# Substitutions in a nanobody directed at dihydrofolate reductase

The starting design was a 119-residue nanobody that rested all three of its CDR loops on a dihydrofolate reductase from Lactobacillaceae. All structures and binding effects described here, however plausible, were computed rather than measured.

Target sequence: MTKIKMVWAEDRQHAIGKDGGIPWHMPDDLKLFRDETVNTLMIMGRPTWVSIGRPLPKRTTVVMTRQEDWTPSYPEVKVIHSIEEAKNLIAKEERDITIAGGAAVYREFMPYSTDLIITRVDGVIDGDTFVDEVDLTQFQLKSSEPHAKDDNHDYAFVVERYERI

Starting nanobody: QVQLVESGGGLVQAGGTLKLSCAASGSTSSILYLAWYRQAPGKQRELVASIRRTGTTNYADSVKGRFTISKDNAENTLYLRMNSLKPEDTAVYYCKAEKRLPFLADEYWGQGTQVTVSS

The predicted pose of the binder on its target:
């Protein structure tokens, strides 16, 4: 069964960003994201795509935008304009699917998600971009992996993995 | 989109002091991590000291107590004050910046400045 995985990191107040960027230095969070998204079809909103500015290696990038005439500079990047177009792509895809934000895209795909990989950052940052609090009654916690604060990480964090019941 | 320019290297006698500077320009607002690295001839590049946006610093064991990393946010400049220099500190010193993007970090490096410590 193809998985639709939601992947993000949030602070204790559900903040995921500040000033168009990521407000914490936590290199292991980047490694986790790479490990979860390589060899997947990765769906993101246009603001997230613009922030990255290029396709990430070893995964297929799909940008979801309501702008009908917008095209990326990269011909290998796919563009869709609705959740219905996303469902059609997903139905044909043999690889797992990853949802990579931002907040509106996470919200729109939540009803269809099979797995959540949520990094709980042990702090409160002065963020300006937030995800909705997830209704976890529809999910079973499968693992909880703590990571201590150390010389290379601004915060301690816990990686929580959920499967939809 | 981030440019880093090092200065302040040179020749100094053992026991001496140098202060390295690294001026950052361009899109610097998302830089969460700044560091000094060095590379001696025939060796791999190694971390000397780092400073995060939070102010947290980290030092290689070989330089603890002798080197001090600092930054000036108003001038977008990273510093390394090197005291009690030893011949084994001889290397090219590089400034590094990491700019955090969604799902990755971009690394930026300066061209390096030579530090030579004579006995």
């Amino acid at each position: 069964m193809t998985k639709i995985k939601m992947v993000w990191a949030e602070d204790r107040q559900h903040a995921i960003g500040k000033d168009g960027g990521i407000p914490w230095h936590m290199p292991d969070d980047l490694k986790l994201f790479r490990d979860e998204t390589v060899n997947t079809l990765m769906i993101m909103g246009r603001p997230t795509w613009v922030s990255i500015g290029r396709p990430l290696p070893k995964r297929t990038t799909v940008v979801m935008t309501r702008q009908e005439d917008w095209t990326p500079s990269y011909p290998e990047v796919k563009v869709i304009h609705s959740i219905e177009e996303a469902k059609n792509l997903i139905a044909k895809e043999e690889r797992d699917i990853t949802i990579a934000g931002g907040a509106a895209v996470y919200r729109e795909f939540m009803p269809y998600s099979t797995d959540l990989i949520i990094t709980r950052v042990d702090g409160v940052i002065d963020g300006d971009t937030f995800v909705d609090e997830v209704d976890l009654t529809q999910f079973q916690l499968k693992s909880s992996e703590p990571h201590a604060k150390d010389d290379n990480h601004d915060y301690a964090f816990v990686v929580e993995r959920y499967e939809r019941i | 989109q981030v440019q880093l320019v090092e200065s302040g290297g040179g020749l100094v006698q053992a026991g001496g002091t140098l202060k390295l500077s690294c001026a950052a320009s361009g899109s610097t607002s998302s830089i969460l991590y700044l560091a000094w690295y060095r590379q001696a001839p025939g060796k791999q590049r190694e971390l000397v000291a780092s400073i995060r946006r939070t102010g947290t610093t980290n030092y290689a064991d070989s330089v603890k107590g002798r080197f001090t990393i600092s930054k000036d946010n108003a001038e977008n400049t990273l510093y390394l004050r090197m005291n009690s220099l030893k011949p084994e500190d001889t290397a090219v010193y590089y400034c590094k910046a990491e700019k955090r993007l969604p799902f990755l970090a971009d690394e930026y490096w300066g061209q390096g400045t030579q530090v030579t410590v004579s006995s």

Numbering is sequential along each chain and follows no antibody scheme. In CDR1, L32 lay against target W24 and H25, and binder Y33 against H25. In CDR2, R52 also touched target H25, hydrogen-bonded to the D151 backbone and formed a salt bridge with D154.

In CDR3, R100 lay along target I22 and L30, hydrogen-bonded to the W24 backbone and paired with D29. Binder P102, F103 and L104 covered a largely hydrophobic surface made of target F33, T48, S51, I52, L56 and A100. Binder D106 formed a salt bridge with target R54.

## Step 1: L32S+R52T+T56M

With L32S+R52T+T56M, the complex was predicted to be more stable, and this variant became the current lead. The smaller S32 kept target H25 but lost W24. Binder T52 also kept H25, gave up the bond to target D151 and replaced the D154 salt bridge with a hydrogen bond. Binder M56 reached target K149 and D151, where threonine had made no lasting contact.

Nearby, binder T54 gained hydrogen bonds to target D154, and binder R53 settled against target P23. Binder R100 lost its bond to target W24, and F103 left target T48 and I52. Short hydroxyl side chains may have fitted well around the target aspartate, but no substitution was tested separately.

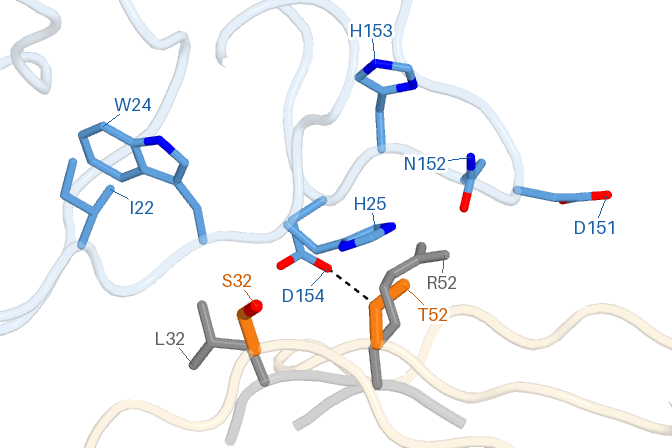
R52T and L32S near target W24, H25, D151 and D154, with old side chains in gray, new ones in orange and target residues in blue. Here and below, any dashes link polar atoms that lie close in one sampled model; the text follows the consensus of the predictions, so the two can differ.

## Step 2: P102V

The computed effect of P102V on binding was unfavorable, and it was dropped. In the current lead, this CDR3 proline touched target I22, T48 and I52, whereas the valine variant could not be placed reliably. Proline restricts the backbone and may have helped shape the loop in this particular sequence context.

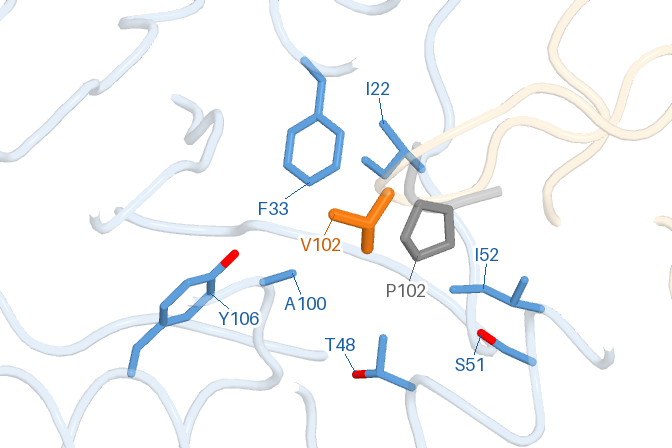
P102V among target I22, F33, T48, S51 and I52.

## Step 3: S29A

S29A left the nanobody an about equally good binder in the prediction and was not retained. The CDR1 serine had no persistent target contact, and alanine only grazed target D19. Binder P102 lost target T48. The hydroxyl apparently contributed little in this lead.

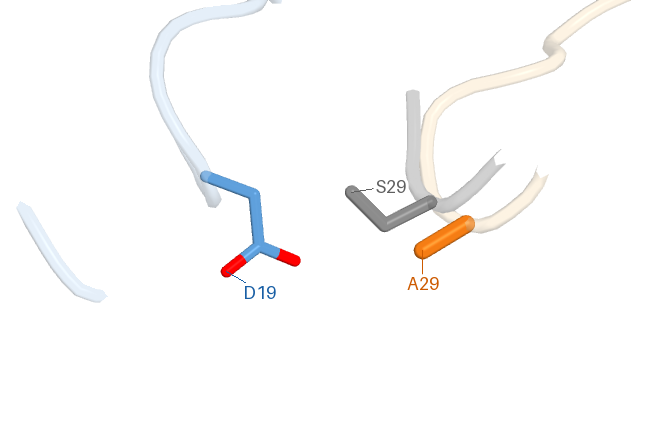
S29A beside target D19.

## Step 4: S30H+T57G+P102L

The predicted binding outlook for S30H+T57G+P102L was strongly negative, so the current lead stood. Binder S30 had made no stable contact, T57 had only brushed target D151, and P102 had rested on target I22, T48 and I52. The variant had no dependable bound arrangement. Losing the proline may have contributed, as in step 2, but the larger penalty could not be assigned to one substitution.

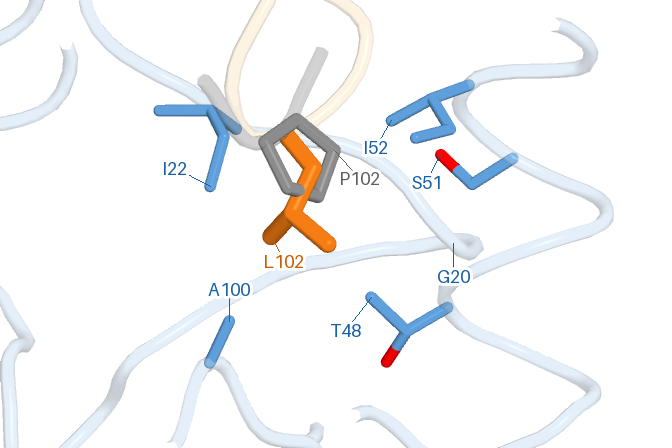
P102L with target I22, T48, S51 and I52.

## Step 5: T54S+R100S+F103Y+D106G

With T54S+R100S+F103Y+D106G applied, predicted binding was greatly reduced, and the set was rejected. It removed the charges behind the salt bridges from binder R100 to target D29 and from binder D106 to target R54. It also added a hydroxyl to binder F103, which sat among target F33, T37, M42, L56 and A100, and trimmed binder T54 beside target D154. Lost charge pairing and a buried polar group were plausible causes, although no trustworthy structure emerged to distinguish them.

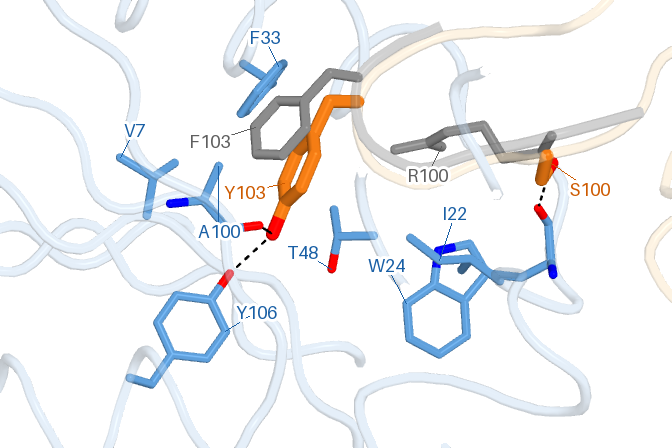
F103Y and R100S with target V7, I22, W24, F33 and A100.

## Step 6: E98V

E98V was expected to leave affinity essentially intact and was not carried forward. The CDR3 glutamate had lightly touched target H25, and valine found no consistent partner. Binder T52 gained packing against target D154, while T54 lost its backbone bond there, M56 left target K149 and L104 left target I52. Binder position 98 therefore seemed peripheral.

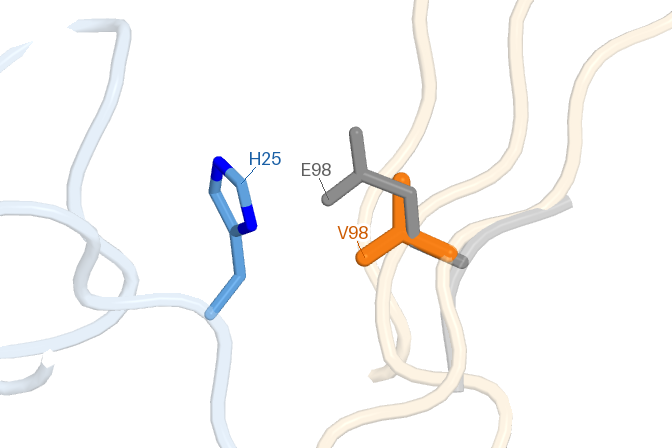
E98V near target H25.

## Step 7: T52Q+T54D+R100Y

Once the binder acquired T52Q+T54D+R100Y, the modelled complex was far less stable, and the variant was discarded. Its position on the target was uncertain. Both binder threonines had hydrogen-bonded to target D154, and an aspartate at position 54 may have repelled that carboxylate. Binder R100 had packed against target I22 and L30, shared a backbone hydrogen bond with I22 and offered D29 a positive charge that tyrosine lacks.

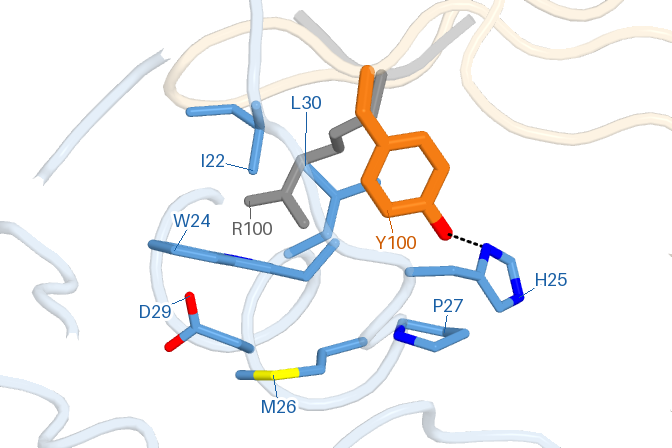
R100Y with target I22, W24, D29 and L30.

## Step 8: R100Y

R100Y alone had an unfavorable predicted effect and was also set aside. Again no reliable placement emerged. An aromatic ring apparently could not replace arginine's flexible stem and charged tip beside target D29. The penalty was smaller than in step 7, suggesting that T52Q, T54D or both had done additional harm.

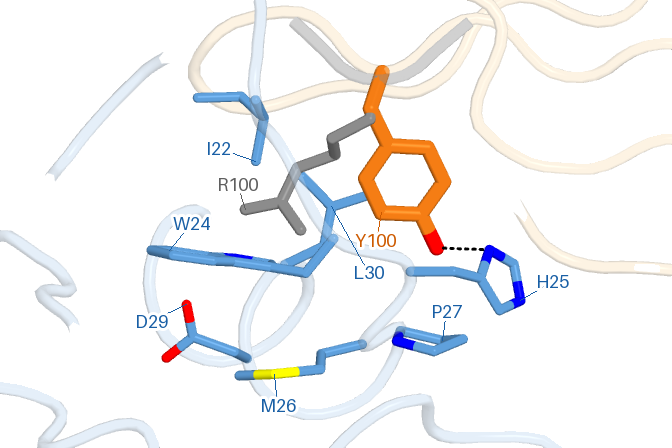
R100Y alongside target I22, H25, M26, D29 and L30.

## Step 9: Y33R

Y33R left predicted binding about as strong as before, and the current lead was unchanged. Arginine lay against target H25 as tyrosine had, so either side chain seemed able to cover the histidine. Binder S29 gained a hydrogen bond to target D19, and binder S32 and T52 gained packing on target W24 and D154, respectively. Possibly offsetting this, binder T54 lost its backbone bond to target D154, M56 left target K149 and P102 left target T48.

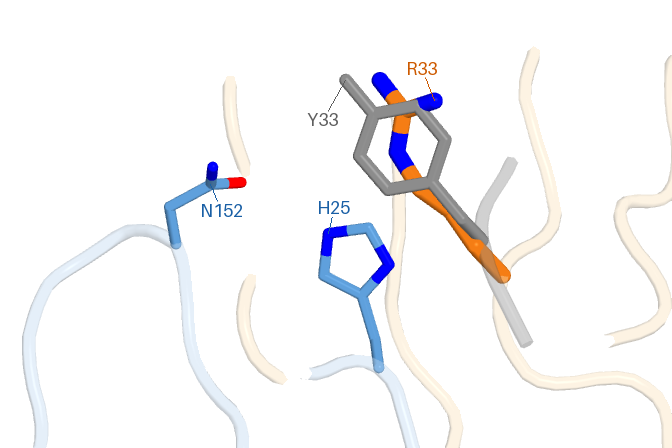
Y33R near target H25 and N152.

## Step 10: S29E+S30G+F103L

For S29E+S30G+F103L the computed outlook was sharply negative, and none of the substitutions was kept. Neither CDR1 serine had held a steady contact, whereas binder F103 had occupied the pocket around target F33, M42 and A100. Leucine may have fitted poorly, glutamate may have repelled target D19, or glycine may have loosened CDR1. Without a credible bound structure, the cause remained open.

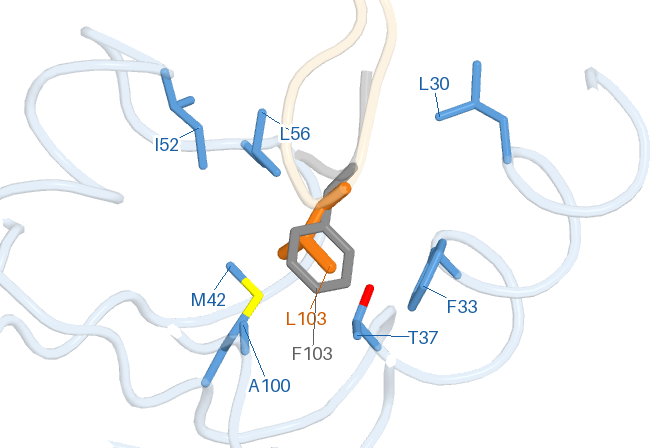
F103L among target F33, T37, M42, L56 and A100.

## Step 11: R53Y

With R53Y in place, modelled binding was enhanced, and the variant became the current lead. The CDR2 arginine had touched target P23, while tyrosine covered both P23 and W24. Aromatic rings pack well against proline and tryptophan, which probably explained the gain despite binder P102 losing target I52.

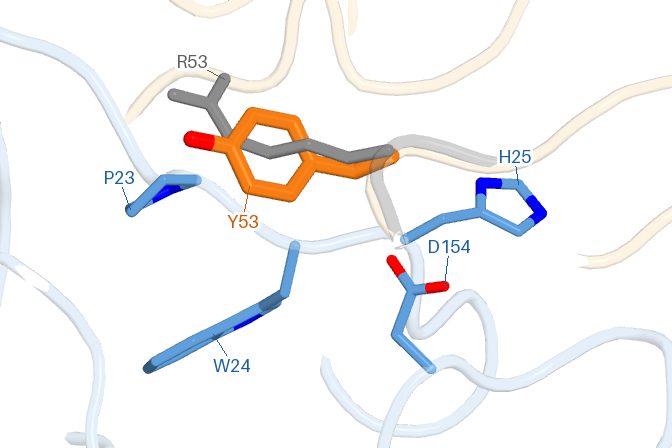
R53Y with target P23, W24, H25 and D154.

## Step 12: F103R

F103R was expected to lower affinity severely and was rejected. Phenylalanine had been surrounded by target F33, T37, M42 and A100, and the arginine variant gave no convincing binding geometry. The likely cost was putting a long, charged side chain into a mostly nonpolar pocket.

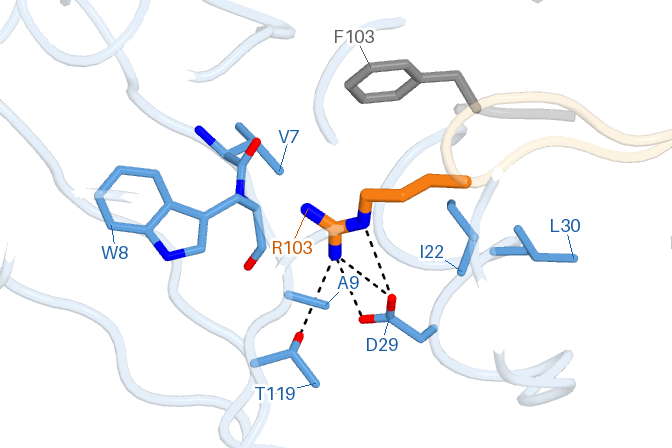
F103R with target V7, W8, A9, I22, D29 and L30.

## Step 13: L104V

Given L104V, the complex was predicted to be more stable, and the substitution joined the current lead. Leucine had touched target I52 and L56. Valine kept only L56, but the neighboring binder F103 now reached target V7. The shorter side chain may have let CDR3 sit more comfortably in the pocket.

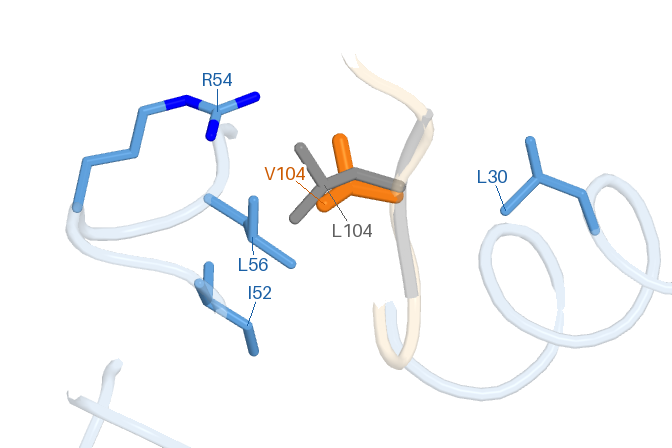
L104V with target L30, I52, R54 and L56.

## Step 14: S32Y+F103H+D106W

The computed effect of S32Y+F103H+D106W was highly unfavorable, and the current lead was retained. Binder Y32 lay on target G21, I22 and P23, where serine had only skimmed I22, W24 and H25. Binder H103 kept target F33 and A100 and hydrogen-bonded to the A100 backbone, but lost V7, T37 and M42. Binder W106 exchanged the salt bridge for packing on target I52, R54 and L56 and a bond to the I52 backbone.

Elsewhere, binder T52 and M56 gained packing on target D154, and R100 bonded to target H25. Binder Y53 left target W24, and both Y53 and T54 lost backbone bonds to target D154. The new contacts apparently did not compensate for some combination of a lost charge pair, a more polar pocket residue and a disturbed CDR2.

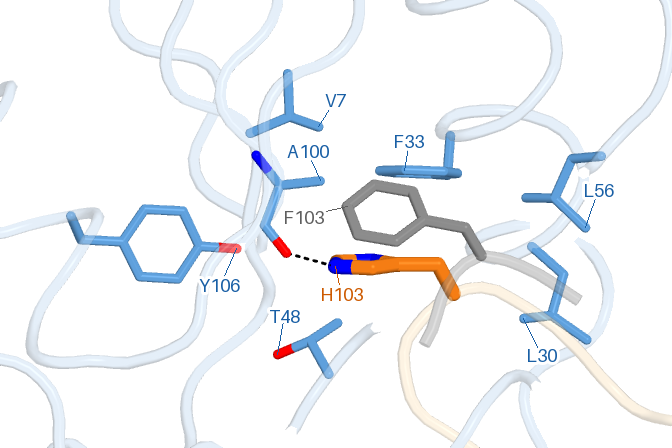
F103H among target V7, L30, F33, L56 and A100.

## Step 15: I31L+Y33R+P102V+F103A

I31L+Y33R+P102V+F103A made the nanobody a stronger predicted binder, and the whole set was adopted. Binder L31 grazed target P23, where isoleucine had no regular contact, and binder R33 stayed on target H25. Binder position 102 shifted from target T48 to F33, while A103 kept only target F33 from the former pocket contacts.

In CDR1, S29 gained a hydrogen bond to target D19, S30 met target G21 and S32 met target H25. Binder Y53 and T54 lost backbone bonds to target D154, and M56 left target K149. P102V had been unfavorable alone in an earlier lead, and Y33R neutral. Removing the adjacent phenyl ring may have made room for valine, but no variant isolated that effect.

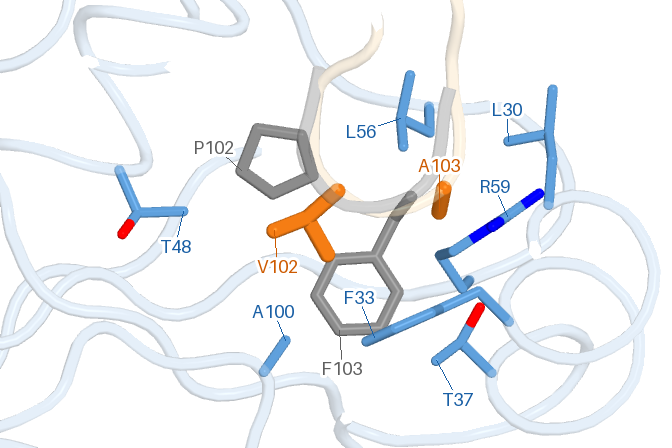
F103A and P102V with target L30, F33, T37, T48 and L56.

## The final design

The design from step 15 was the best overall and was predicted to bind far better than the start, with a confidently modelled interface. It carried I31L+L32S+Y33R+R52T+R53Y+T56M+P102V+F103A+L104V.

Final nanobody: QVQLVESGGGLVQAGGTLKLSCAASGSTSSLSRLAWYRQAPGKQRELVASITYTGMTNYADSVKGRFTISKDNAENTLYLRMNSLKPEDTAVYYCKAEKRLVAVADEYWGQGTQVTVSS

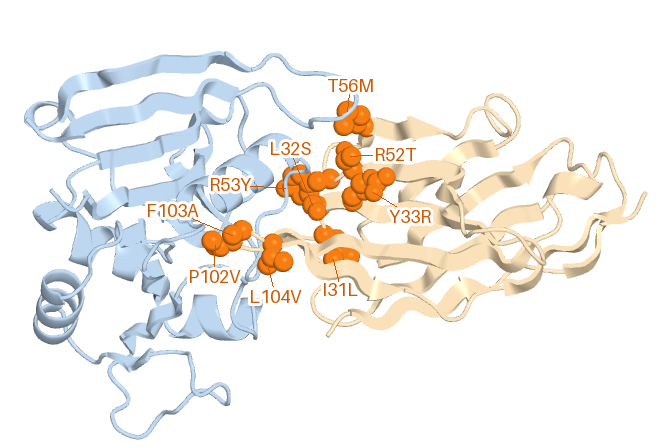
The whole final complex, with the target in pale blue, the binder in pale orange and side chains that differ from the start as orange spheres.

## What this target wants from a binder

The predictions favored a CDR3 with charged residues flanking a nonpolar tip. Binder R100 paired with target D29 and lay along I22 and L30. Binder D106 paired with target R54, although it was never changed alone. Between them, binder L101 covered target S51 and I52, the compact V102 and A103 met target F33, and V104 met target L56. Binder positions 102 and 103 are best considered together, since a large ring was not required once their context changed.

In CDR2, the predictions favored an aromatic residue at 53 against target P23 and W24. The best design also had short hydroxyl side chains at 52 and 54 for target D154, and methionine at 56 along target D151 to H153. In CDR1, serines at 29 and 30 hydrogen-bonded to target D19 and the K18 backbone, while position 33 accepted tyrosine or arginine against target H25.

The clearest things to avoid were arginine at binder position 103 and tyrosine in place of R100. Replacing P102 while F103 remained was also disfavored. An acidic residue at binder 54, polar rings at 103 and loss of D106 appeared only in combinations predicted to bind far worse, so those warnings are less certain.